Antibody substitutions against a DUF4440 domain-containing protein

A tryptophan flanked by two aspartates marked the site on this target, a DUF4440 domain-containing protein from Alphaproteobacteria. It lay in a strand crowded with charged side chains, and a loop bearing a valine formed another part of the site. The binder was an antibody Fv. Every structure and binding outcome here was computed, and none came from measurement.

Target sequence: MSEHQESIDAAMAILDDFMRSLNASDEAGVNQSFNFPHVRFTGGGDVKIFPEPGDYHLSYFRERTEADGWRRSDWDRREVIHAGPNKVHFDTQFSRYRADGSVIGSYTSIYIVTCLDGKWGIQARSSYAL

Starting Fv: VH: EVQLVESGGGLVKPGGSLKLSCAASGFYLSQNRMSWVRQTPEKRLEWVAMINISGDEKYYPDSVKGRFTISRDNAKNTLYLQMSSLRSEDTAMYYCARNAPIVRKSYWGQGTLVTVSA VL: DIQMTQSPASQSASLGESVTITCLASQTIDNYLAWYQQKPGKSPQLLIYAASNLADGVPSRFSGSGSGTKFSFKISSLQAEDFVSYYCQQFYMSVRTFGGGTKLEIK

In silico complex, binder last:
Amino acid sequence: MSEHQESIDAAMAILDDFMRSLNASDEAGVNQSFNFPHVRFTGGGDVKIFPEPGDYHLSYFRERTEADGWRRSDWDRREVIHAGPNKVHFDTQFSRYRADGSVIGSYTSIYIVTCLDGKWGIQARSSYAL
Amino acid sequence: EVQLVESGGGLVKPGGSLKLSCAASGFYLSQNRMSWVRQTPEKRLEWVAMINISGDEKYYPDSVKGRFTISRDNAKNTLYLQMSSLRSEDTAMYYCARNAPIVRKSYWGQGTLVTVSA
Amino acid sequence: DIQMTQSPASQSASLGESVTITCLASQTIDNYLAWYQQKPGKSPQLLIYAASNLADGVPSRFSGSGSGTKFSFKISSLQAEDFVSYYCQQFYMSVRTFGGGTKLEIK
Repeated sequence: MSEHQESIDAAMAILDDFMRSLNASDEAGVNQSFNFPHVRFTGGGDVKIFPEPGDYHLSYFRERTEADGWRRSDWDRREVIHAGPNKVHFDTQFSRYRADGSVIGSYTSIYIVTCLDGKWGIQARSSYAL
Repeated sequence: EVQLVESGGGLVKPGGSLKLSCAASGFYLSQNRMSWVRQTPEKRLEWVAMINISGDEKYYPDSVKGRFTISRDNAKNTLYLQMSSLRSEDTAMYYCARNAPIVRKSYWGQGTLVTVSA
Repeated sequence: DIQMTQSPASQSASLGESVTITCLASQTIDNYLAWYQQKPGKSPQLLIYAASNLADGVPSRFSGSGSGTKFSFKISSLQAEDFVSYYCQQFYMSVRTFGGGTKLEIK
């Protein structure tokens, strides 16, 4: 049994919610899986900041993935680096897939999931994906 | 120190069934997509099953689809392969493995032998 | 399924020589190819991932190259422990496939 297992379980569920919402094109679900301000360090070196709930739009994702034929994403690996009562750091890998099951790309990332006022959400991510 | 330990192999007659287990220590199966890979007596490596982290996607090659089922029990940190309608060509050493497209380390067990003969 | 054609099936060489092993994919797999080493009685061990990147702890005498459909794996300055078997595997499609293997034997 890992120390802070309740935090780890909650954070894992948030990562599942994010992926499910993204795959379903559920913009409200994606925003709900985040804590705000939400920060993404992109693979291209940009820092994207979403200050308020509702600021994330799925068009940002589709603009990056449309030409590649994206159909769904999935987690390959989600390893806990550090866990505390209100924060979990993950070393992750996820992959993007086309409708025929071929891989578009596979990306390592750091995900930071926080609990703010009793709500778990992804607060920040640093990704090698554009 | 990551370990994957397969068990449940043995001698079985054609048409029979067998369930393999893979006990993991040093890492969590719930954090990784996992695979079963077999090596035939001719030393050919064949991937035979994969399960994603959420468990809602399972993948099989046509050679075993409908006969093999991958599953896992996160509470026991154990991966399973249920094999049915076994054939002589299923004779192989069966490995469980962490399966990911870009990884810096691989995790493979030492295997469990399945022999299918009359 | 993506067919992986690995050649040669066997290769003899002397200590200190270099060898090259090839895998051909039946369709593009971009750079989603891995190379494994397998010692007798042991499970496969990862050497190269994403066509060209060394796995952790792998000596620099091992290298990989290629993209698309043609991939090469090279061992420079062969050492005694290198005379074992090698396999490629594609990770491009959900249905993973391996090359047929190459057994490297000391002359």

Residues were numbered sequentially along each chain, without an antibody numbering scheme. In the starting model, heavy-chain I53 lay against target W75 and its neighbours, heavy-chain R33 formed salt bridges with target D74 and D76, and the light chain met the target around V103. Each candidate was made from the best design so far, the parent sequence, and compared with it.

1. Heavy-chain Q31E, in CDR-H1, was predicted to diminish binding. The glutamate kept the main-chain hydrogen bond and packing with target R78 but lost the glutamine's contact with target M12. A charged carboxylate probably suited that nonpolar neighbour less well than a neutral amide did.

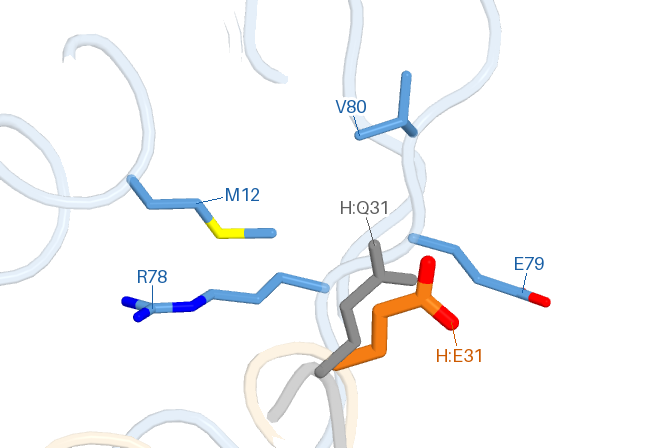
Heavy-chain Q31E near target M12, R78, E79 and V80, with the old side chain in gray, the new one in orange and target residues in blue. These views use one predicted model apiece and draw its polar contacts as dashes; the text follows the consensus of the predictions, so the two can differ.

2. Heavy-chain Y28F/N32R/E57R/R98Y scored far below the parent sequence. No reliable bound structure emerged, so the new contacts were unknown. The substitutions removed the hydroxyl of heavy-chain Y28, a residue that had hydrogen-bonded to target S2, and the salt bridge from heavy-chain R98 to target E79. They also put arginines at positions that had grazed target R77 and R72. Any of these changes could have contributed.

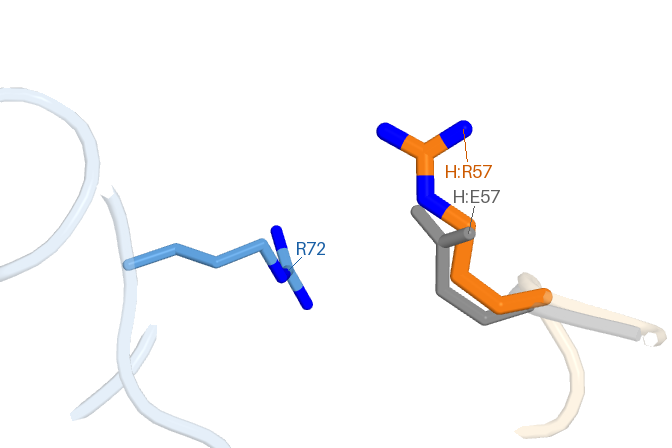
Heavy-chain E57R beside target R72, with the candidate laid onto the parent's pose.

3. Light-chain Y92L, in CDR-L3, was predicted to be severely damaging. The tyrosine had hydrogen-bonded to target R98, rested against target S102 and V103, and paired its backbone with that of V103. With leucine, the Fv could not be placed confidently, suggesting that a hydrophobic side chain without the ring and hydroxyl was insufficient against this loop.

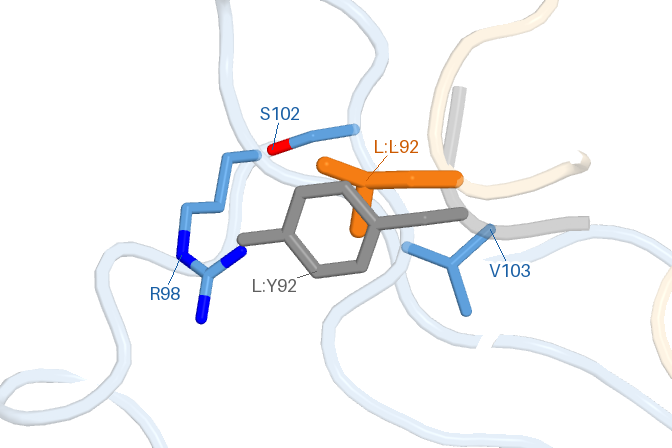
Light-chain Y92L with target R98, S102 and V103.

4. With heavy-chain R98W, at the base of CDR-H3, predicted affinity was lower. Tryptophan lay against target R77 and removed the close approach of like charges there, but it gave up the salt bridge to target E79. That ion pair was apparently worth more than the new packing.

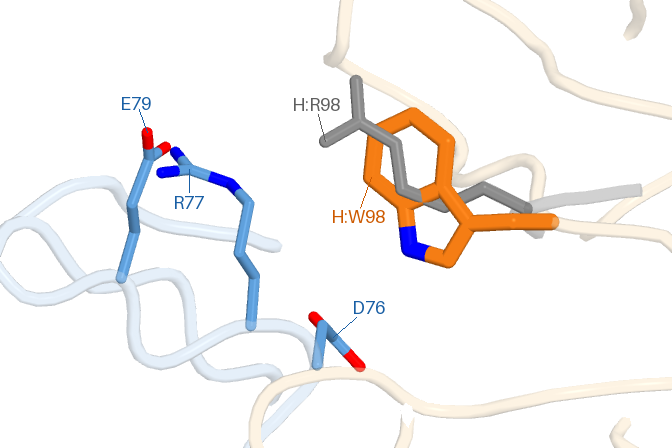
Heavy-chain R98W with target D76, R77 and E79.

5. Heavy-chain R33Y/I53T/P101T with light-chain Y32W was predicted to be strongly deleterious, and its binding mode was unresolved. Losing the charge that paired heavy-chain R33 with target D74 and D76 was a plausible cause. However, the residues facing target W75 and V103 changed too, so no single substitution could be blamed.

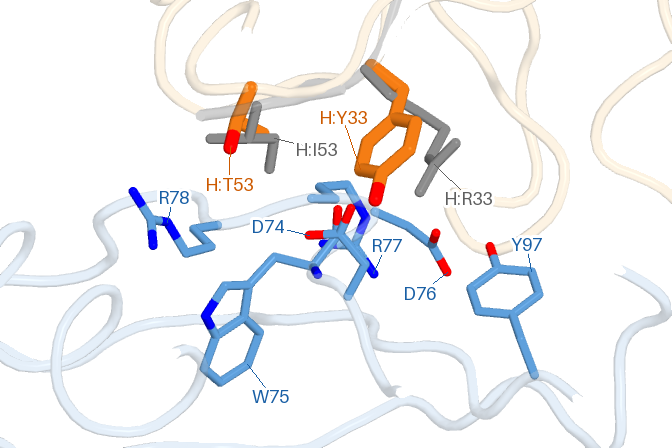
Heavy-chain R33Y/I53T, laid onto the parent's pose, with target D74 through R78 and Y97.

6. Heavy-chain I53P, in CDR-H2, was predicted to boost binding greatly and was carried forward. Proline stayed against target W75, D76 and R78, though no longer R77. Elsewhere, heavy-chain S30 gained a backbone hydrogen bond to target R78, heavy-chain P101 met target D76, and light-chain Y32 added a hydrogen bond to target S106. The unfavorable approach of heavy-chain R98 to target R77 also disappeared. The compact, rigid ring may have let the whole Fv settle better on the strand.

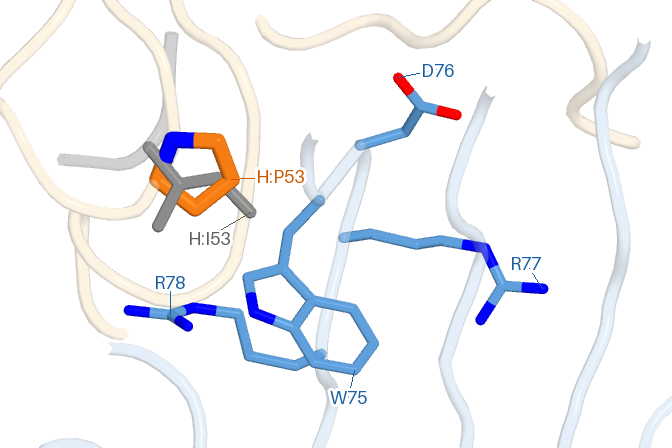
Heavy-chain I53P with target W75, D76, R77 and R78.

7. Heavy-chain Q31E/P53F with light-chain Y32H/M93Q scored far below the new parent sequence, with no dependable model of the complex. Phenylalanine may have been too bulky for the proline's place against target W75. But Q31E had already been unfavorable alone, and the light-chain substitutions replaced residues that touched target G101, S102, V103 and S106, so the effects could not be separated.

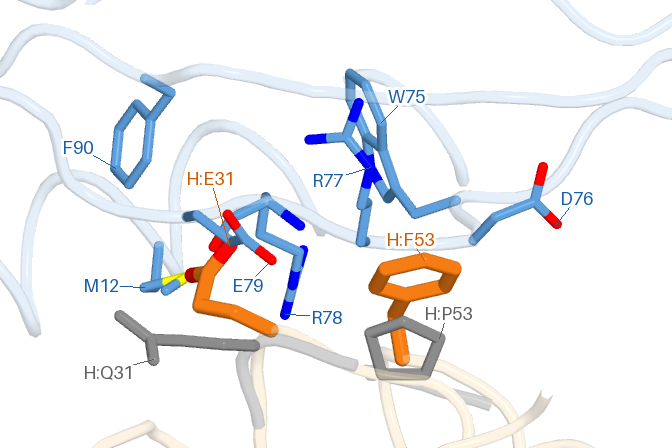
Heavy-chain Q31E/P53F, laid onto the parent's pose, with target M12, W75 through E79 and F90.

8. Light-chain F91Q, in CDR-L3, was predicted to be beneficial and joined the parent sequence. Phenylalanine had only brushed target V103, and glutamine made no lasting target contact. The gain was presumably indirect, through CDR-H3: heavy-chain A100 came against target D76, and a backbone hydrogen bond to target Q93 passed from heavy-chain I102 to P101.

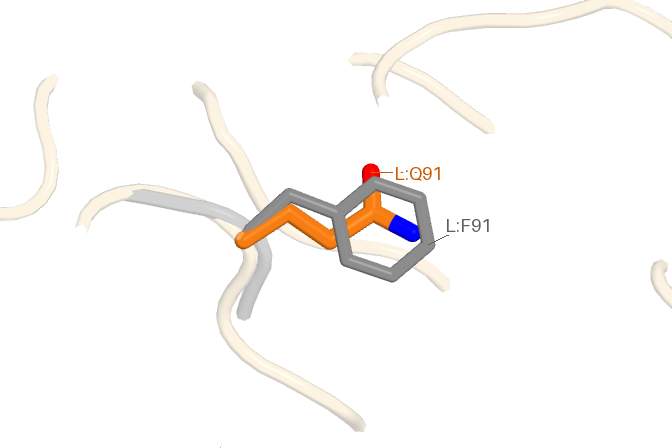
Light-chain F91Q, with no target residue close enough to be drawn.

9. Light-chain I29V, in CDR-L1, was predicted to be neutral and was not kept. Neither side chain engaged the target consistently, so trimming a carbon probably mattered little to the interface.

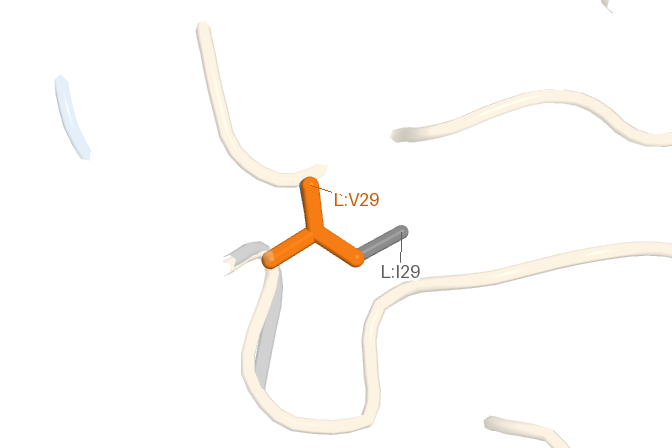
Light-chain I29V, with no target residue near enough to show.

10. Light-chain S94T, in CDR-L3, scored level with the parent sequence, which stayed as it was. Serine had lightly touched target Y97 and G101, whereas threonine leaned on Y97 and formed a main-chain hydrogen bond with G101. The contacts alone did not explain why no gain followed.

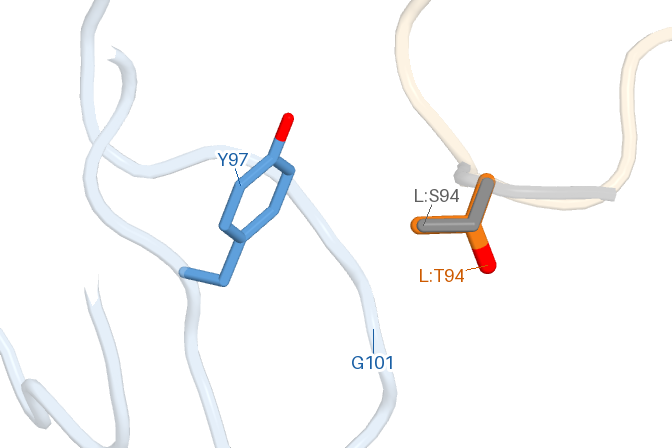
Light-chain S94T with target Y97 and G101.

11. With heavy-chain N99D/A100V/I102F/R104S, all in CDR-H3, predicted affinity was higher, and this candidate became the parent sequence. Valine extended the alanine's contact with target D76 to R77, and phenylalanine rested on target S106, which isoleucine had only skimmed. Heavy-chain positions 99 and 104 had no persistent target contact before or after. Heavy-chain Y28 shifted from target Q5 to S2, and heavy-chain R33 traded a hydrogen bond to target Y97 for one to the backbone of target W75. Fuller packing or a less positive loop might have helped, but no substitution was tested alone.

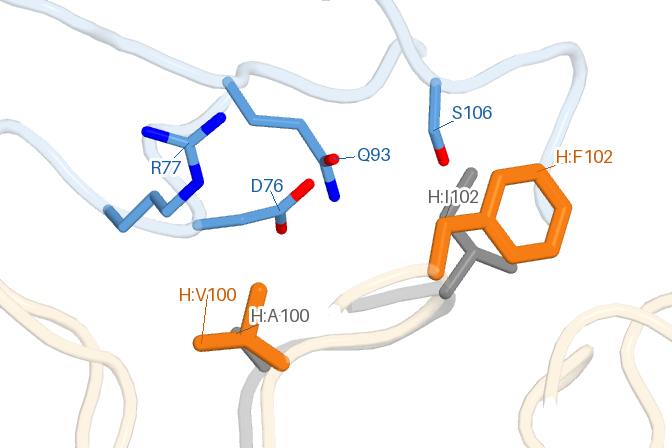
Heavy-chain A100V/I102F with target D76, R77, Q93 and S106.

12. Heavy-chain N32R, in CDR-H1, was predicted to be damaging. Asparagine had scarcely reached the strand, while arginine formed a salt bridge with target E79. It also pressed against the positive target R77, and neighbouring heavy-chain Q31 lost its packing with target M12 and R78. Those costs seemed to outweigh the new ion pair.

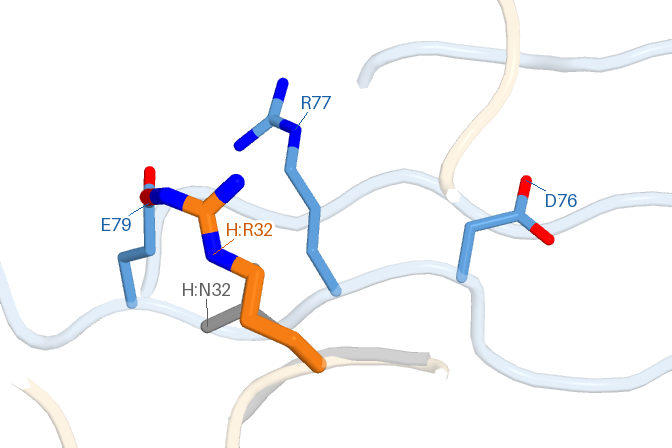
Heavy-chain N32R with target D76, R77 and E79.

13. Heavy-chain Y59R/P101D with light-chain Y32S/Y92T was predicted to diminish binding sharply, leaving the bound position uncertain. Small polar residues replaced the light-chain tyrosines that had covered target V103, so the result was consistent with that for Y92L. A new arginine facing target R72 and an aspartate near target D76 might also have brought repulsion.

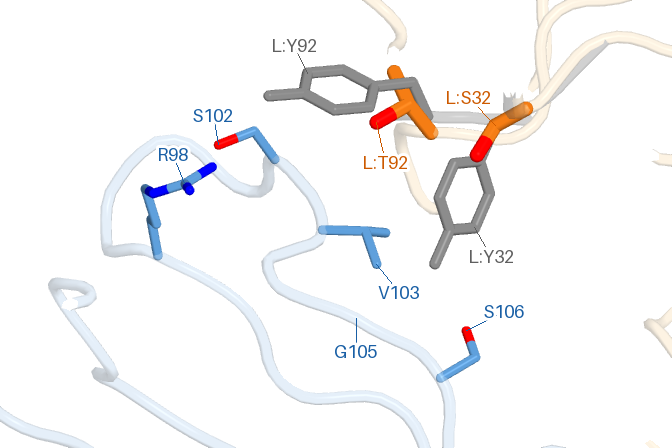
Light-chain Y32S/Y92T with target R98, S102, V103, G105 and S106.

14. For heavy-chain N52E, in CDR-H2, predicted affinity was much lower. Asparagine had hydrogen-bonded to target D74, whereas glutamate set a negative charge against it. Heavy-chain R33 also lost its salt bridge to D74 and its bond to the target W75 backbone, although it regained target Y97. Replacing a hydrogen-bond donor with an acid appeared to upset the surrounding polar network.

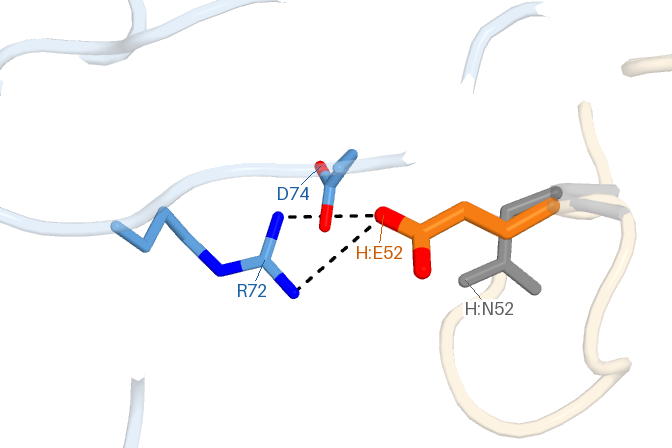
Heavy-chain N52E with target R72 and D74.

15. Heavy-chain E57D/P101N/F102L with light-chain Y32M scored below the parent sequence. The aspartate kept a salt bridge to target R72 but sat near the like-charged target D74, while the asparagine and leucine both engaged target Q93 and S106. Methionine retained target V103 but lost the tyrosine's packing and hydrogen bonds with S106, and light-chain Y92 no longer lay against V103. These light-chain losses may have outweighed the gains, though the cause was not isolated.

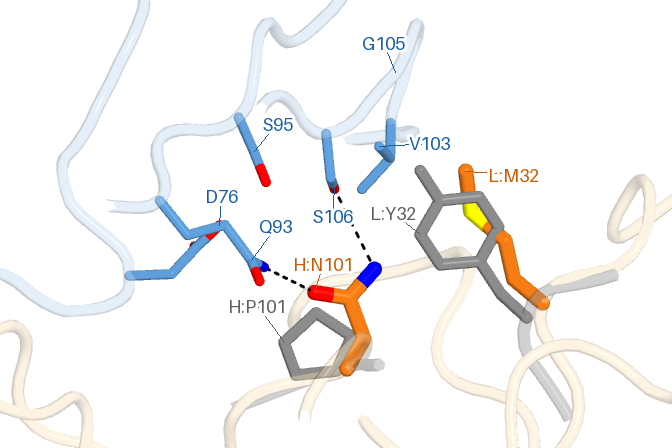
Light-chain Y32M and heavy-chain P101N with target D76, Q93, V103 and S106.

16. Heavy-chain Y59L, in CDR-H2, was predicted to be tolerated, scoring about the same, and was not adopted. Leucine gave up the hydrogen bond to target R72. That bond seemed dispensable, perhaps because heavy-chain E57 still paired with the same arginine.

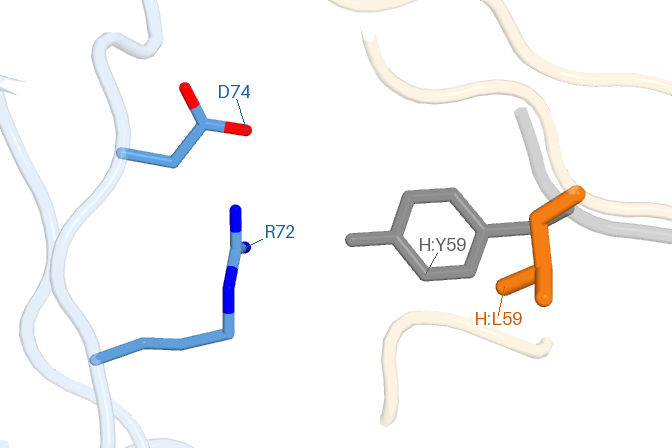
Heavy-chain Y59L with target R72 and D74.

17. Light-chain Y32V, in CDR-L1, was predicted to be deleterious. Tyrosine had spanned target V103 and S106, hydrogen-bonding to the serine's side chain and backbone. Valine only grazed V103 and was presumably too short and nonpolar to do the same job.

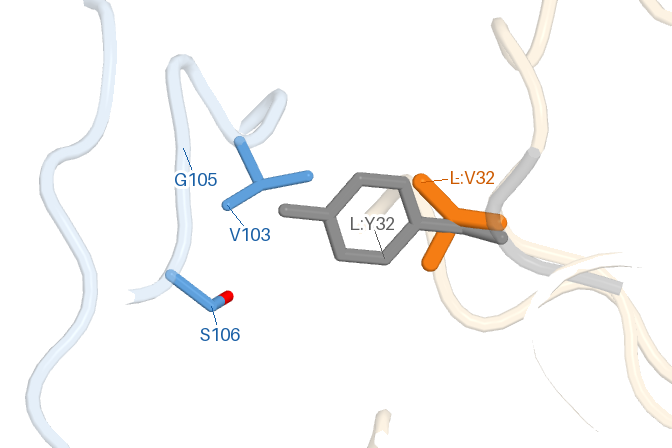
Light-chain Y32V with target V103, G105 and S106.

The best design was candidate 11, which carried heavy-chain I53P/N99D/A100V/I102F/R104S and light-chain F91Q. Its predicted affinity was far higher than that of the starting Fv, and its interface was modelled with confidence.

Final Fv: VH: EVQLVESGGGLVKPGGSLKLSCAASGFYLSQNRMSWVRQTPEKRLEWVAMINPSGDEKYYPDSVKGRFTISRDNAKNTLYLQMSSLRSEDTAMYYCARDVPFVSKSYWGQGTLVTVSA VL: DIQMTQSPASQSASLGESVTITCLASQTIDNYLAWYQQKPGKSPQLLIYAASNLADGVPSRFSGSGSGTKFSFKISSLQAEDFVSYYCQQQYMSVRTFGGGTKLEIK

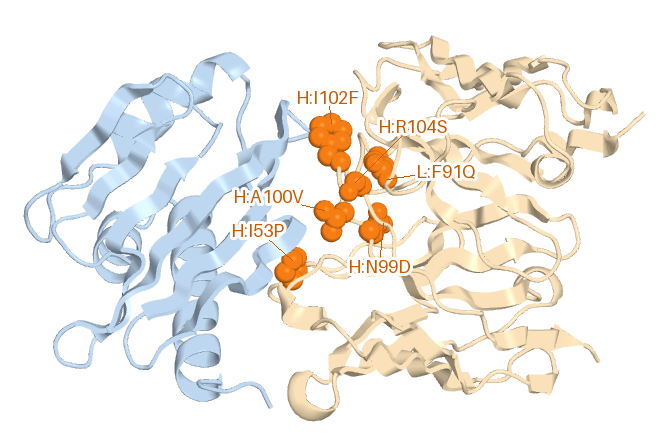
The final complex, with the target in pale blue, the binder in pale orange and side chains that differ from the start as orange spheres.

Along the target's charged strand, the predictions favored a compact proline at heavy-chain 53 against target W75, a neutral hydrogen-bond donor at heavy-chain 52 for target D74, and arginine at heavy-chain 98 for target E79. They preferred glutamine to glutamate at heavy-chain 31, beside target M12. Heavy-chain R33 bridged target D74 and D76, although its contribution was never tested alone.

Around target V103 and S106, the predictions favored tyrosines at light-chain 32 and 92, each offering both a ring and a hydroxyl. They also favored glutamine at light-chain 91 and, as a group, the CDR-H3 substitutions that included heavy-chain V100 and F102. Light-chain 29 and 94 and heavy-chain 59 accepted the replacements tried. The changes to avoid, on these predictions, were aliphatic replacements for the two light-chain tyrosines, an acid against target D74, and an added arginine beside target R77, even one that brought a new salt bridge.